The target is putative transient receptor potential channel 2 isoform 3, from Plagiorchiida.

Target sequence: MDPATQDDEDTKPTASESSLSVPATNGKKSQVTGPEELPSMFENTHFFIHKKAIPSDEERIIQRLIVAFSGTLHQYMSSDVQFVVTRSVWNEEFDTALADNANLIFVRPDWILACDEQARRVPFQKYLVVG

Starting minibinder sequence: QSREEILRELAAIMKRLEEIEKAGGLTKAIARAYFIAYRLYKAFESGNYSADEEYLRYLKYMLAKAQ

This is the structural model for those sequences.
Amino acid sequence: MDPATQDDEDTKPTASESSLSVPATNGKKSQVTGPEELPSMFENTHFFIHKKAIPSDEERIIQRLIVAFSGTLHQYMSSDVQFVVTRSVWNEEFDTALADNANLIFVRPDWILACDEQARRVPFQKYLVVG
Amino acid sequence: QSREEILRELAAIMKRLEEIEKAGGLTKAIARAYFIAYRLYKAFESGNYSADEEYLRYLKYMLAKAQ
Repeated sequence: MDPATQDDEDTKPTASESSLSVPATNGKKSQVTGPEELPSMFENTHFFIHKKAIPSDEERIIQRLIVAFSGTLHQYMSSDVQFVVTRSVWNEEFDTALADNANLIFVRPDWILACDEQARRVPFQKYLVVG
Repeated sequence: QSREEILRELAAIMKRLEEIEKAGGLTKAIARAYFIAYRLYKAFESGNYSADEEYLRYLKYMLAKAQ
């Protein structure tokens, strides 16, 4: 139970992110968290939040969810980013970003909220932002 | 330990976690503690729930460690 040191120590890759959308057990040992134990559904997943058009209070909620589910939140775009979270419609910034990192996937915040609601990583395809 | 007292403590824990986040930035421990407390609060608020003091004690421990 280590509050501040949160790299992977809590939940090792071992536990498998999966087992619990219904997580009754996981983390570094069999703790029940669900509401008592949170799944690591975003382990090894890298996000950048495109803040334009996202209300400040929603942005903070999304940040907390990503981090609580073991996701990595980047402060700057980089080649390590996989998902861009945005409420904007497709625009030239996104075209430029894809030119620099062709693997980016643009999704609405609703995807993160749906994952939280269902306590598991749901498919992101319904939440894509496309050009 | 009444339900009303539990709800009040959960709300206080969430508020403290928000203050810690504001002062020192978001960490995984803060984010997880926040959402565990939030989910417990919603469960007690919306339903007739048996109190589970083990979870509340755990959250208080996590809050202390986050500070």

Every structure and binding outcome here is a computational prediction, not a measurement.

## Mutant 1: I36R

What does I36R do to the binder's predicted affinity? It lowers it, so the starting design remains the incumbent. Ile36, on binder helix 2, lies against target Pro35, Glu36 and Leu38. With arginine there, the binder cannot be placed reliably, leaving no new contacts to explain the loss.

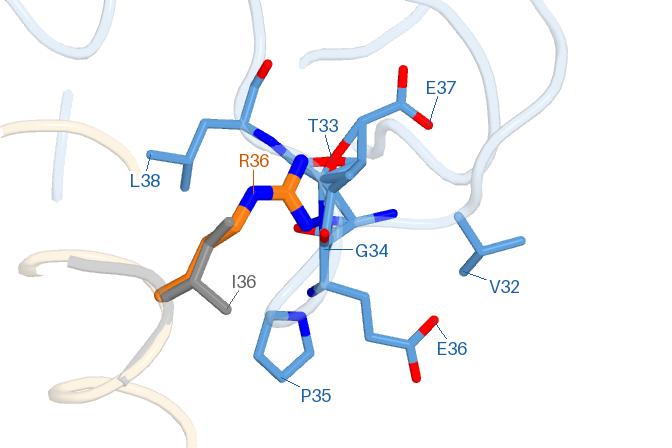
I36R overlaid on the earlier pose, with the old side chain gray, the new one orange and target residues, including Pro35, Glu36 and Leu38, blue. In every panel, a dashed line is a polar contact in that particular model; some don't hold up in repeat predictions, and the text doesn't count them.

## Mutant 2: Y34F

True or false: Y34F strengthens binding. False; predicted binding weakens, and Tyr34 stays. This helix 2 tyrosine rests against target Arg64, whereas the mutant has no dependable docking position. Phenylalanine lacks only the hydroxyl, so that polar group may matter beside the charged arginine.

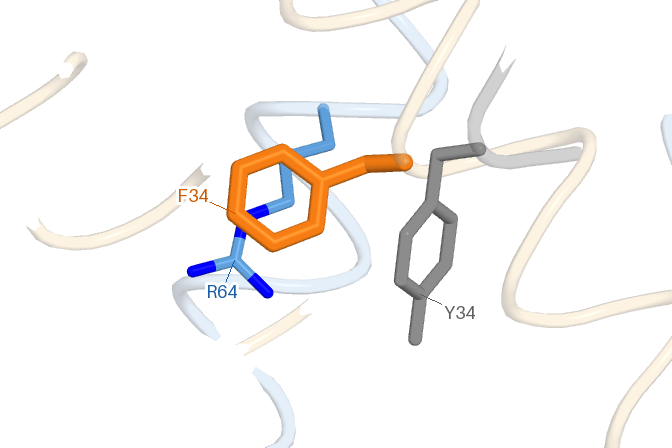
Y34F beside target Arg64.

## Mutant 3: F35L

Which binds more strongly, F35L or the incumbent? The mutant does in the prediction, and it becomes the incumbent. On helix 2, Phe35 contacts target Arg64 and Leu65; after the binder shifts, Leu35 meets target Leu38, Leu65 and Phe69. A smaller, branched side chain probably fits this hydrophobic patch better than a flat ring.

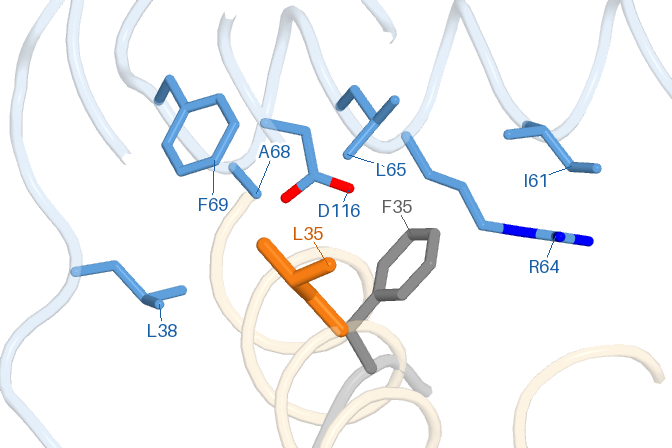
F35L among target Leu38, Arg64, Leu65 and Phe69.

## Mutant 4: L40S

What is the predicted binding consequence of L40S? None. The binder moves, but neither side chain at this helix 2 position holds a lasting target contact, which may explain the tolerance. Leu40 stays.

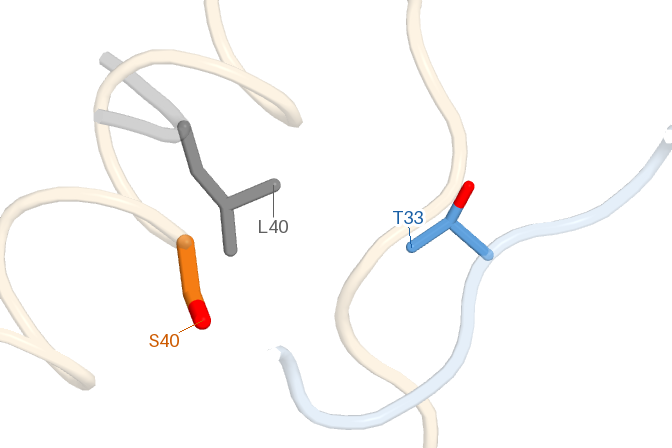
L40S with target Thr33.

## Mutant 5: E18R

What does E18R do to affinity? Nothing meaningful is predicted, and Glu18 stays. Both glutamate and arginine only graze target Arg64 from helix 1, apparently too lightly for the charge reversal to matter in this design.

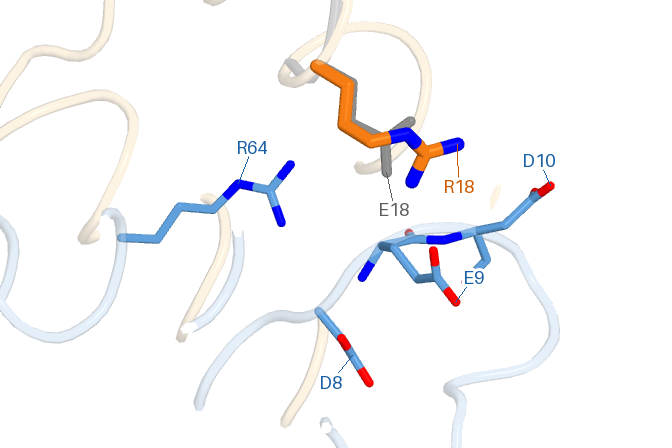
E18R with target Asp8, Glu9, Asp10 and Arg64, the old binder overlaid on the new pose.

## Mutant 6: R39Y

True or false: R39Y strengthens binding. True; modelled binding improves, and the mutation is kept. Arg39 on helix 2 forms a salt bridge with target Asp116, and Tyr39 hydrogen-bonds to the same residue in a shifted pose. Tyrosine may suit the site because it offers the carboxylate a donor on a less flexible side chain.

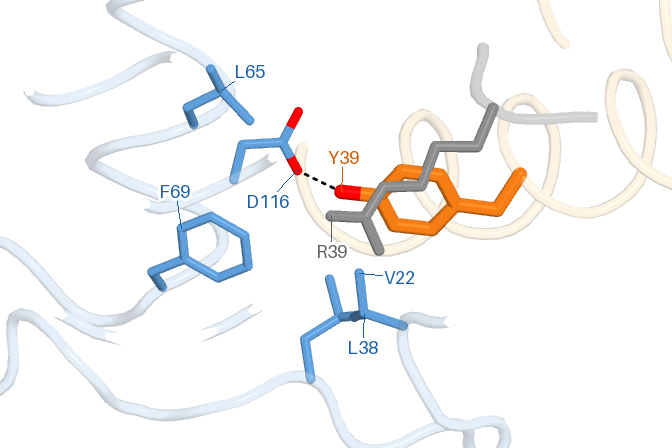
R39Y with target Leu38, Phe69 and Asp116.

## Mutant 7: R32Q

How does R32Q rank against the incumbent? The mutant is predicted to bind more strongly and takes over. Like Arg32, Gln32 on helix 2 sits against target Leu38 and Ala68, but its amide adds a hydrogen bond to the Ala68 backbone. As the pose adjusts, binder Leu35 also reaches Ala68, suggesting that the shorter, neutral glutamine lets the helix seat more snugly.

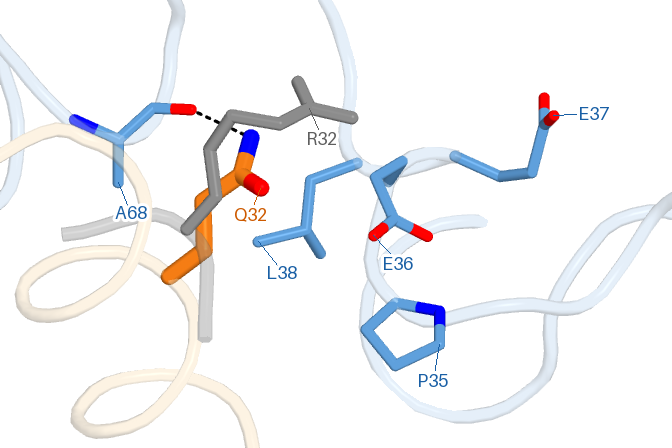
R32Q with target Leu38 and Ala68.

## Mutant 8: K28R, I36M and Y55F

Which word describes the predicted effect of K28R, I36M and Y55F together on binding? Decline, and a large one, so none is kept. On helix 2, Arg28 retains the lysine's hydrogen bond to target Ser70 and adds others to target Ser40 and the Ala68 backbone. However, Met36 gives up the isoleucine's packing against target Pro35 and merely brushes target Glu36 and Leu38.

On helix 3, Tyr55 hydrogen-bonds to the target's Thr33 backbone and lies along its Thr33 to Pro35 stretch, while Phe55 holds no contact. Binder Leu35 also loses target Phe69. The losses plausibly outweigh the gains, though no single mutation can be blamed.

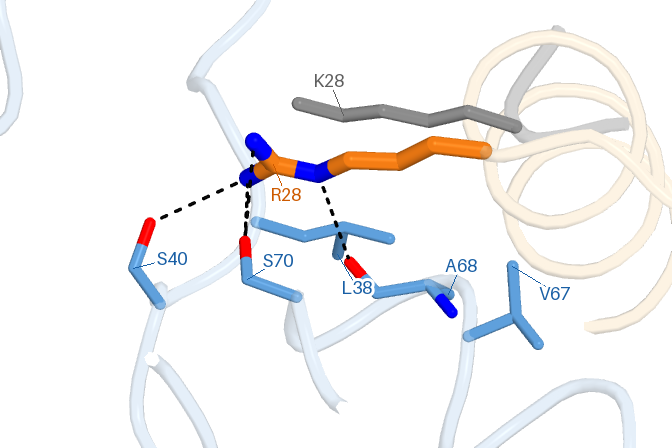
K28R with target Ser40, Val67, Ala68 and Ser70.

## Mutant 9: R57E

What does R57E do to affinity? Computed affinity holds steady, and the incumbent stands. Neither residue at this helix 3 position engages the target consistently, so its charge probably matters little.

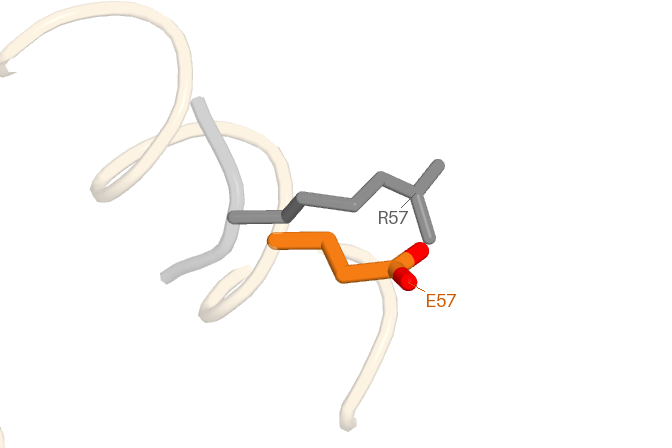
R57E, with no target residue near enough to draw.

## Mutant 10: Y39L

True or false: Y39L strengthens binding. False; predicted binding is far weaker, and Tyr39 stays. Leucine preserves this helix 2 position's contact with target Leu20 but cannot hydrogen-bond to target Asp116. Both arginine and tyrosine can engage that carboxylate, so a polar tip seems important here.

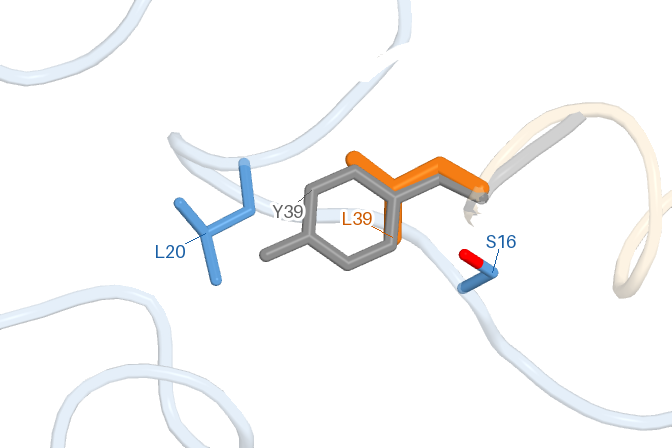
Y39L with target Ser16 and Leu20, the old binder overlaid on the new pose.

## Mutant 11: I36R

Which binds more strongly, the present incumbent or its I36R mutant? Neither; the predictions look equivalent, and Ile36 stays. Arginine trades packing against target Pro35 for a hydrogen bond to the target's Glu36 backbone and a salt bridge with its Glu37. Binder Tyr39 also settles against target Asp116. These gains may offset the loss. The same mutation harms the starting design, so its effect depends on the surrounding sequence.

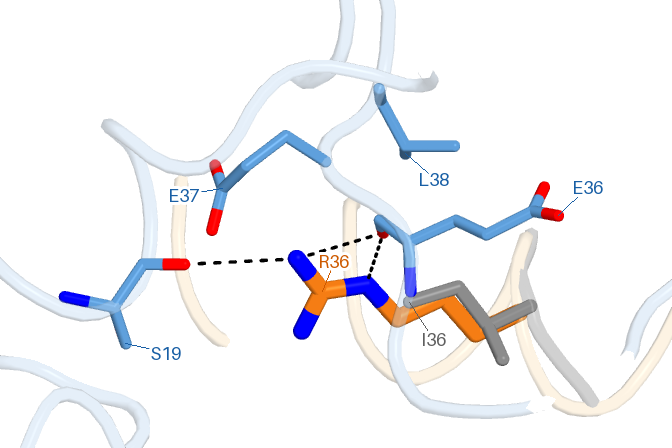
I36R with target Glu36, Glu37 and Leu38, the old binder overlaid on the new pose.

## Mutant 12: S50I

What is the expected binding consequence of S50I? None. The pose changes, but neither serine nor isoleucine at this helix 3 position maintains contact with the target. The incumbent stands.

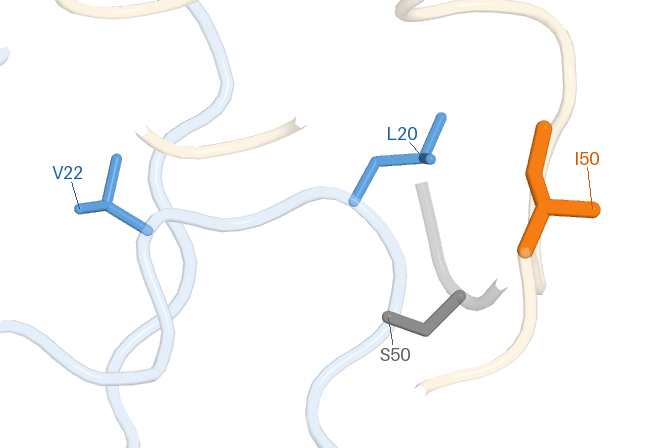
S50I with target Leu20 and Val22.

## Mutant 13: A23K, S50I and D52A

What do A23K, S50I and D52A together do to predicted affinity? They raise it, and all are carried forward. Position 23 on helix 1 and positions 50 and 52 on helix 3 lack stable target contacts before and after. The repositioned binder even loses the salt bridge from its Glu21 to target Arg64, so contacts do not explain the gain. S50I alone is neutral, and the other mutations' contributions cannot be separated.

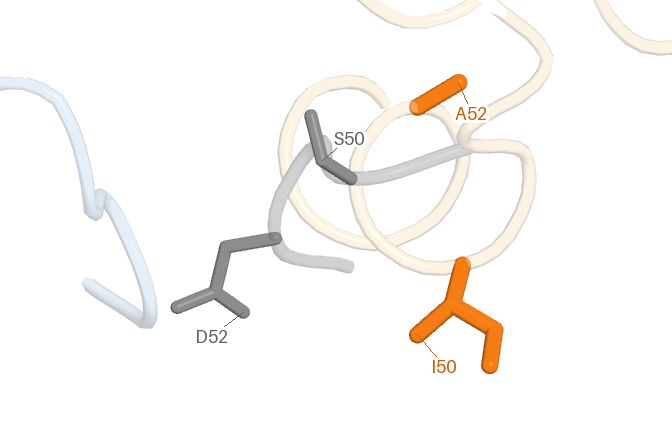
S50I and D52A, the old binder overlaid on the new pose, with no target residue near enough to draw.

## Mutant 14: L26Q

True or false: L26Q strengthens binding. False; modelled binding falls sharply, and Leu26 stays. From a binder loop, leucine covers target Gln63, Arg64 and Val67, whereas glutamine retains only Arg64. Binder Glu21 regains its salt bridge, but binder Tyr58 loses target Gly34. A polar amide is probably a poor substitute for leucine against valine and the neighboring side chains' carbon stems.

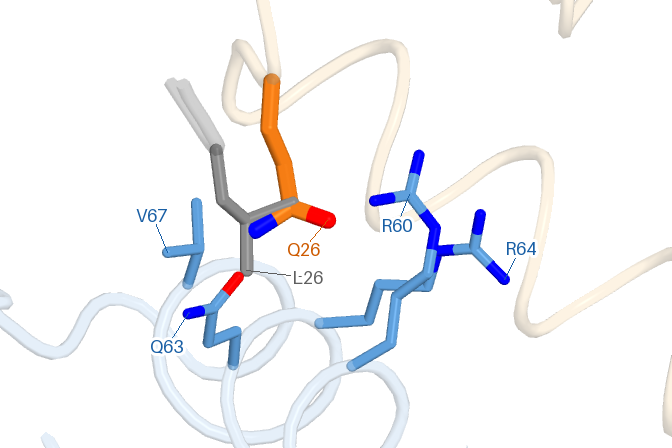
L26Q with target Arg60, Gln63, Arg64 and Val67.

## Mutant 15: Y38S

How does Y38S rank against the incumbent? The mutant appears stronger in the prediction and replaces it. Neither residue at this helix 2 position makes a persistent target contact, and binder Leu35 loses target Leu65 as the pose moves. The contacts leave this improvement unexplained.

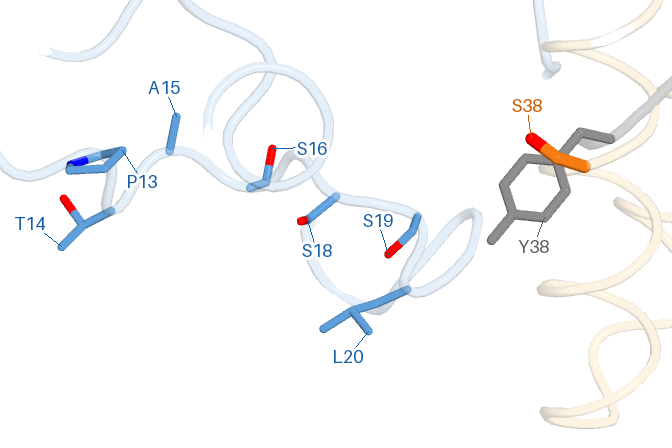
Y38S with target Pro13, Ser16 and Leu20.

## Mutant 16: L26M, K28Y and E54F

Which word sums up the predicted binding effect of L26M, K28Y and E54F? Decline, a steep one, and all are dropped. In the incumbent, loop residue Leu26 covers target Gln63, Arg64 and Val67, Lys28 on helix 2 hydrogen-bonds to target Ser70, and Glu54 on helix 3 skims target Val32. The mutant has no trustworthy placement. Disturbing positions 26 and 28 is a plausible cause, but neither mutation is tested alone.

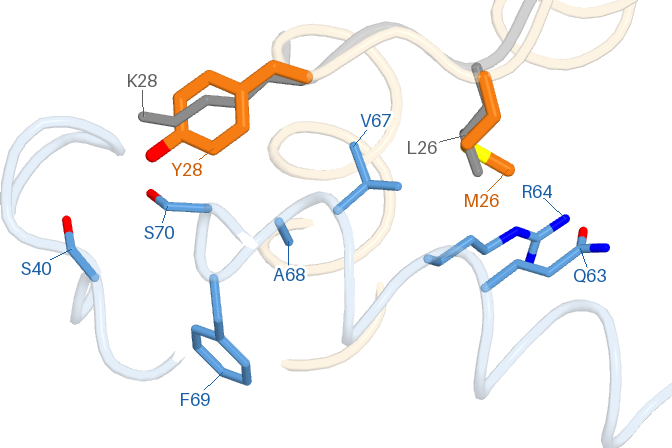
L26M and K28Y overlaid on the earlier pose, with target Gln63, Arg64, Val67 and Ser70.

## Mutant 17: T27M

What does T27M do to computed affinity? It raises it, and the mutation is kept. Both threonine and methionine in this binder loop make only glancing contact with target Val67. The binder shifts, but the contacts offer no clear reason for the gain.

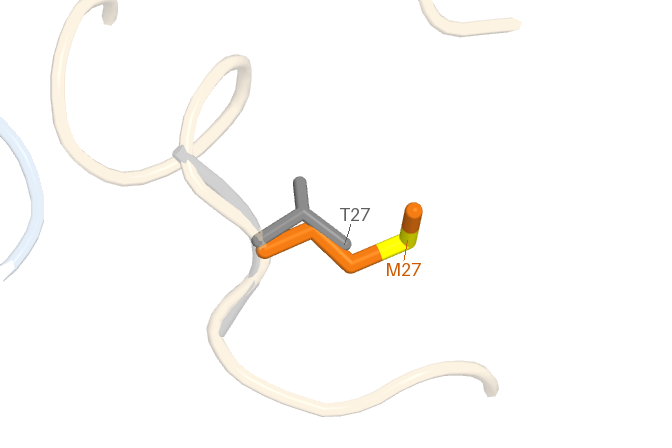
T27M, the old binder overlaid on the new pose, with no target residue near enough to draw.

## What the target wants

The best design carries A23K, T27M, R32Q, F35L, Y38S, R39Y, S50I and D52A. It has a confidently modelled interface and is predicted to bind far better than the start.

Final sequence: QSREEILRELAAIMKRLEEIEKKGGLMKAIAQAYLIASYLYKAFESGNYIAAEEYLRYLKYMLAKAQ

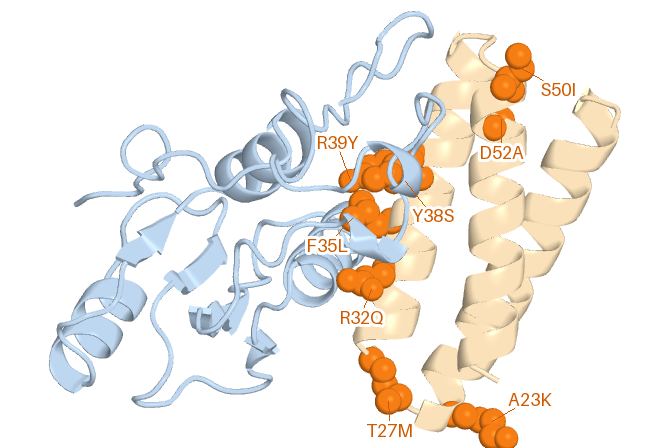
The final complex, with the target pale blue, the binder pale orange and side chains that differ from the start as orange spheres.

The predictions favor a hydrophobic center with well-placed hydrogen bonds around it. Binder Leu35 fits target Leu38, Leu65, Ala68 and Phe69, while binder Leu26, Ala31 and Tyr34 cover the target helix around Arg64. The favored polar links join binder Tyr39 to target Asp116, binder Gln32 to the target's Ala68 backbone, and binder Lys28 to target Ser70.

In the final model, binder Glu54, Tyr55, Tyr58 and Met62 also line the target's Val32 to Pro35 stretch. Binder Glu18 pairs with target Arg60 and binder Ile36 meets target Leu38, although each position tolerates arginine in one earlier design.

The predictions disfavor polar glutamine at binder position 26, removing the hydroxyl at 34, and leucine in place of the hydrogen-bond donor at 39. They also suggest that extra polar contacts need not make up for lost packing, and that positions outside the interface deserve testing.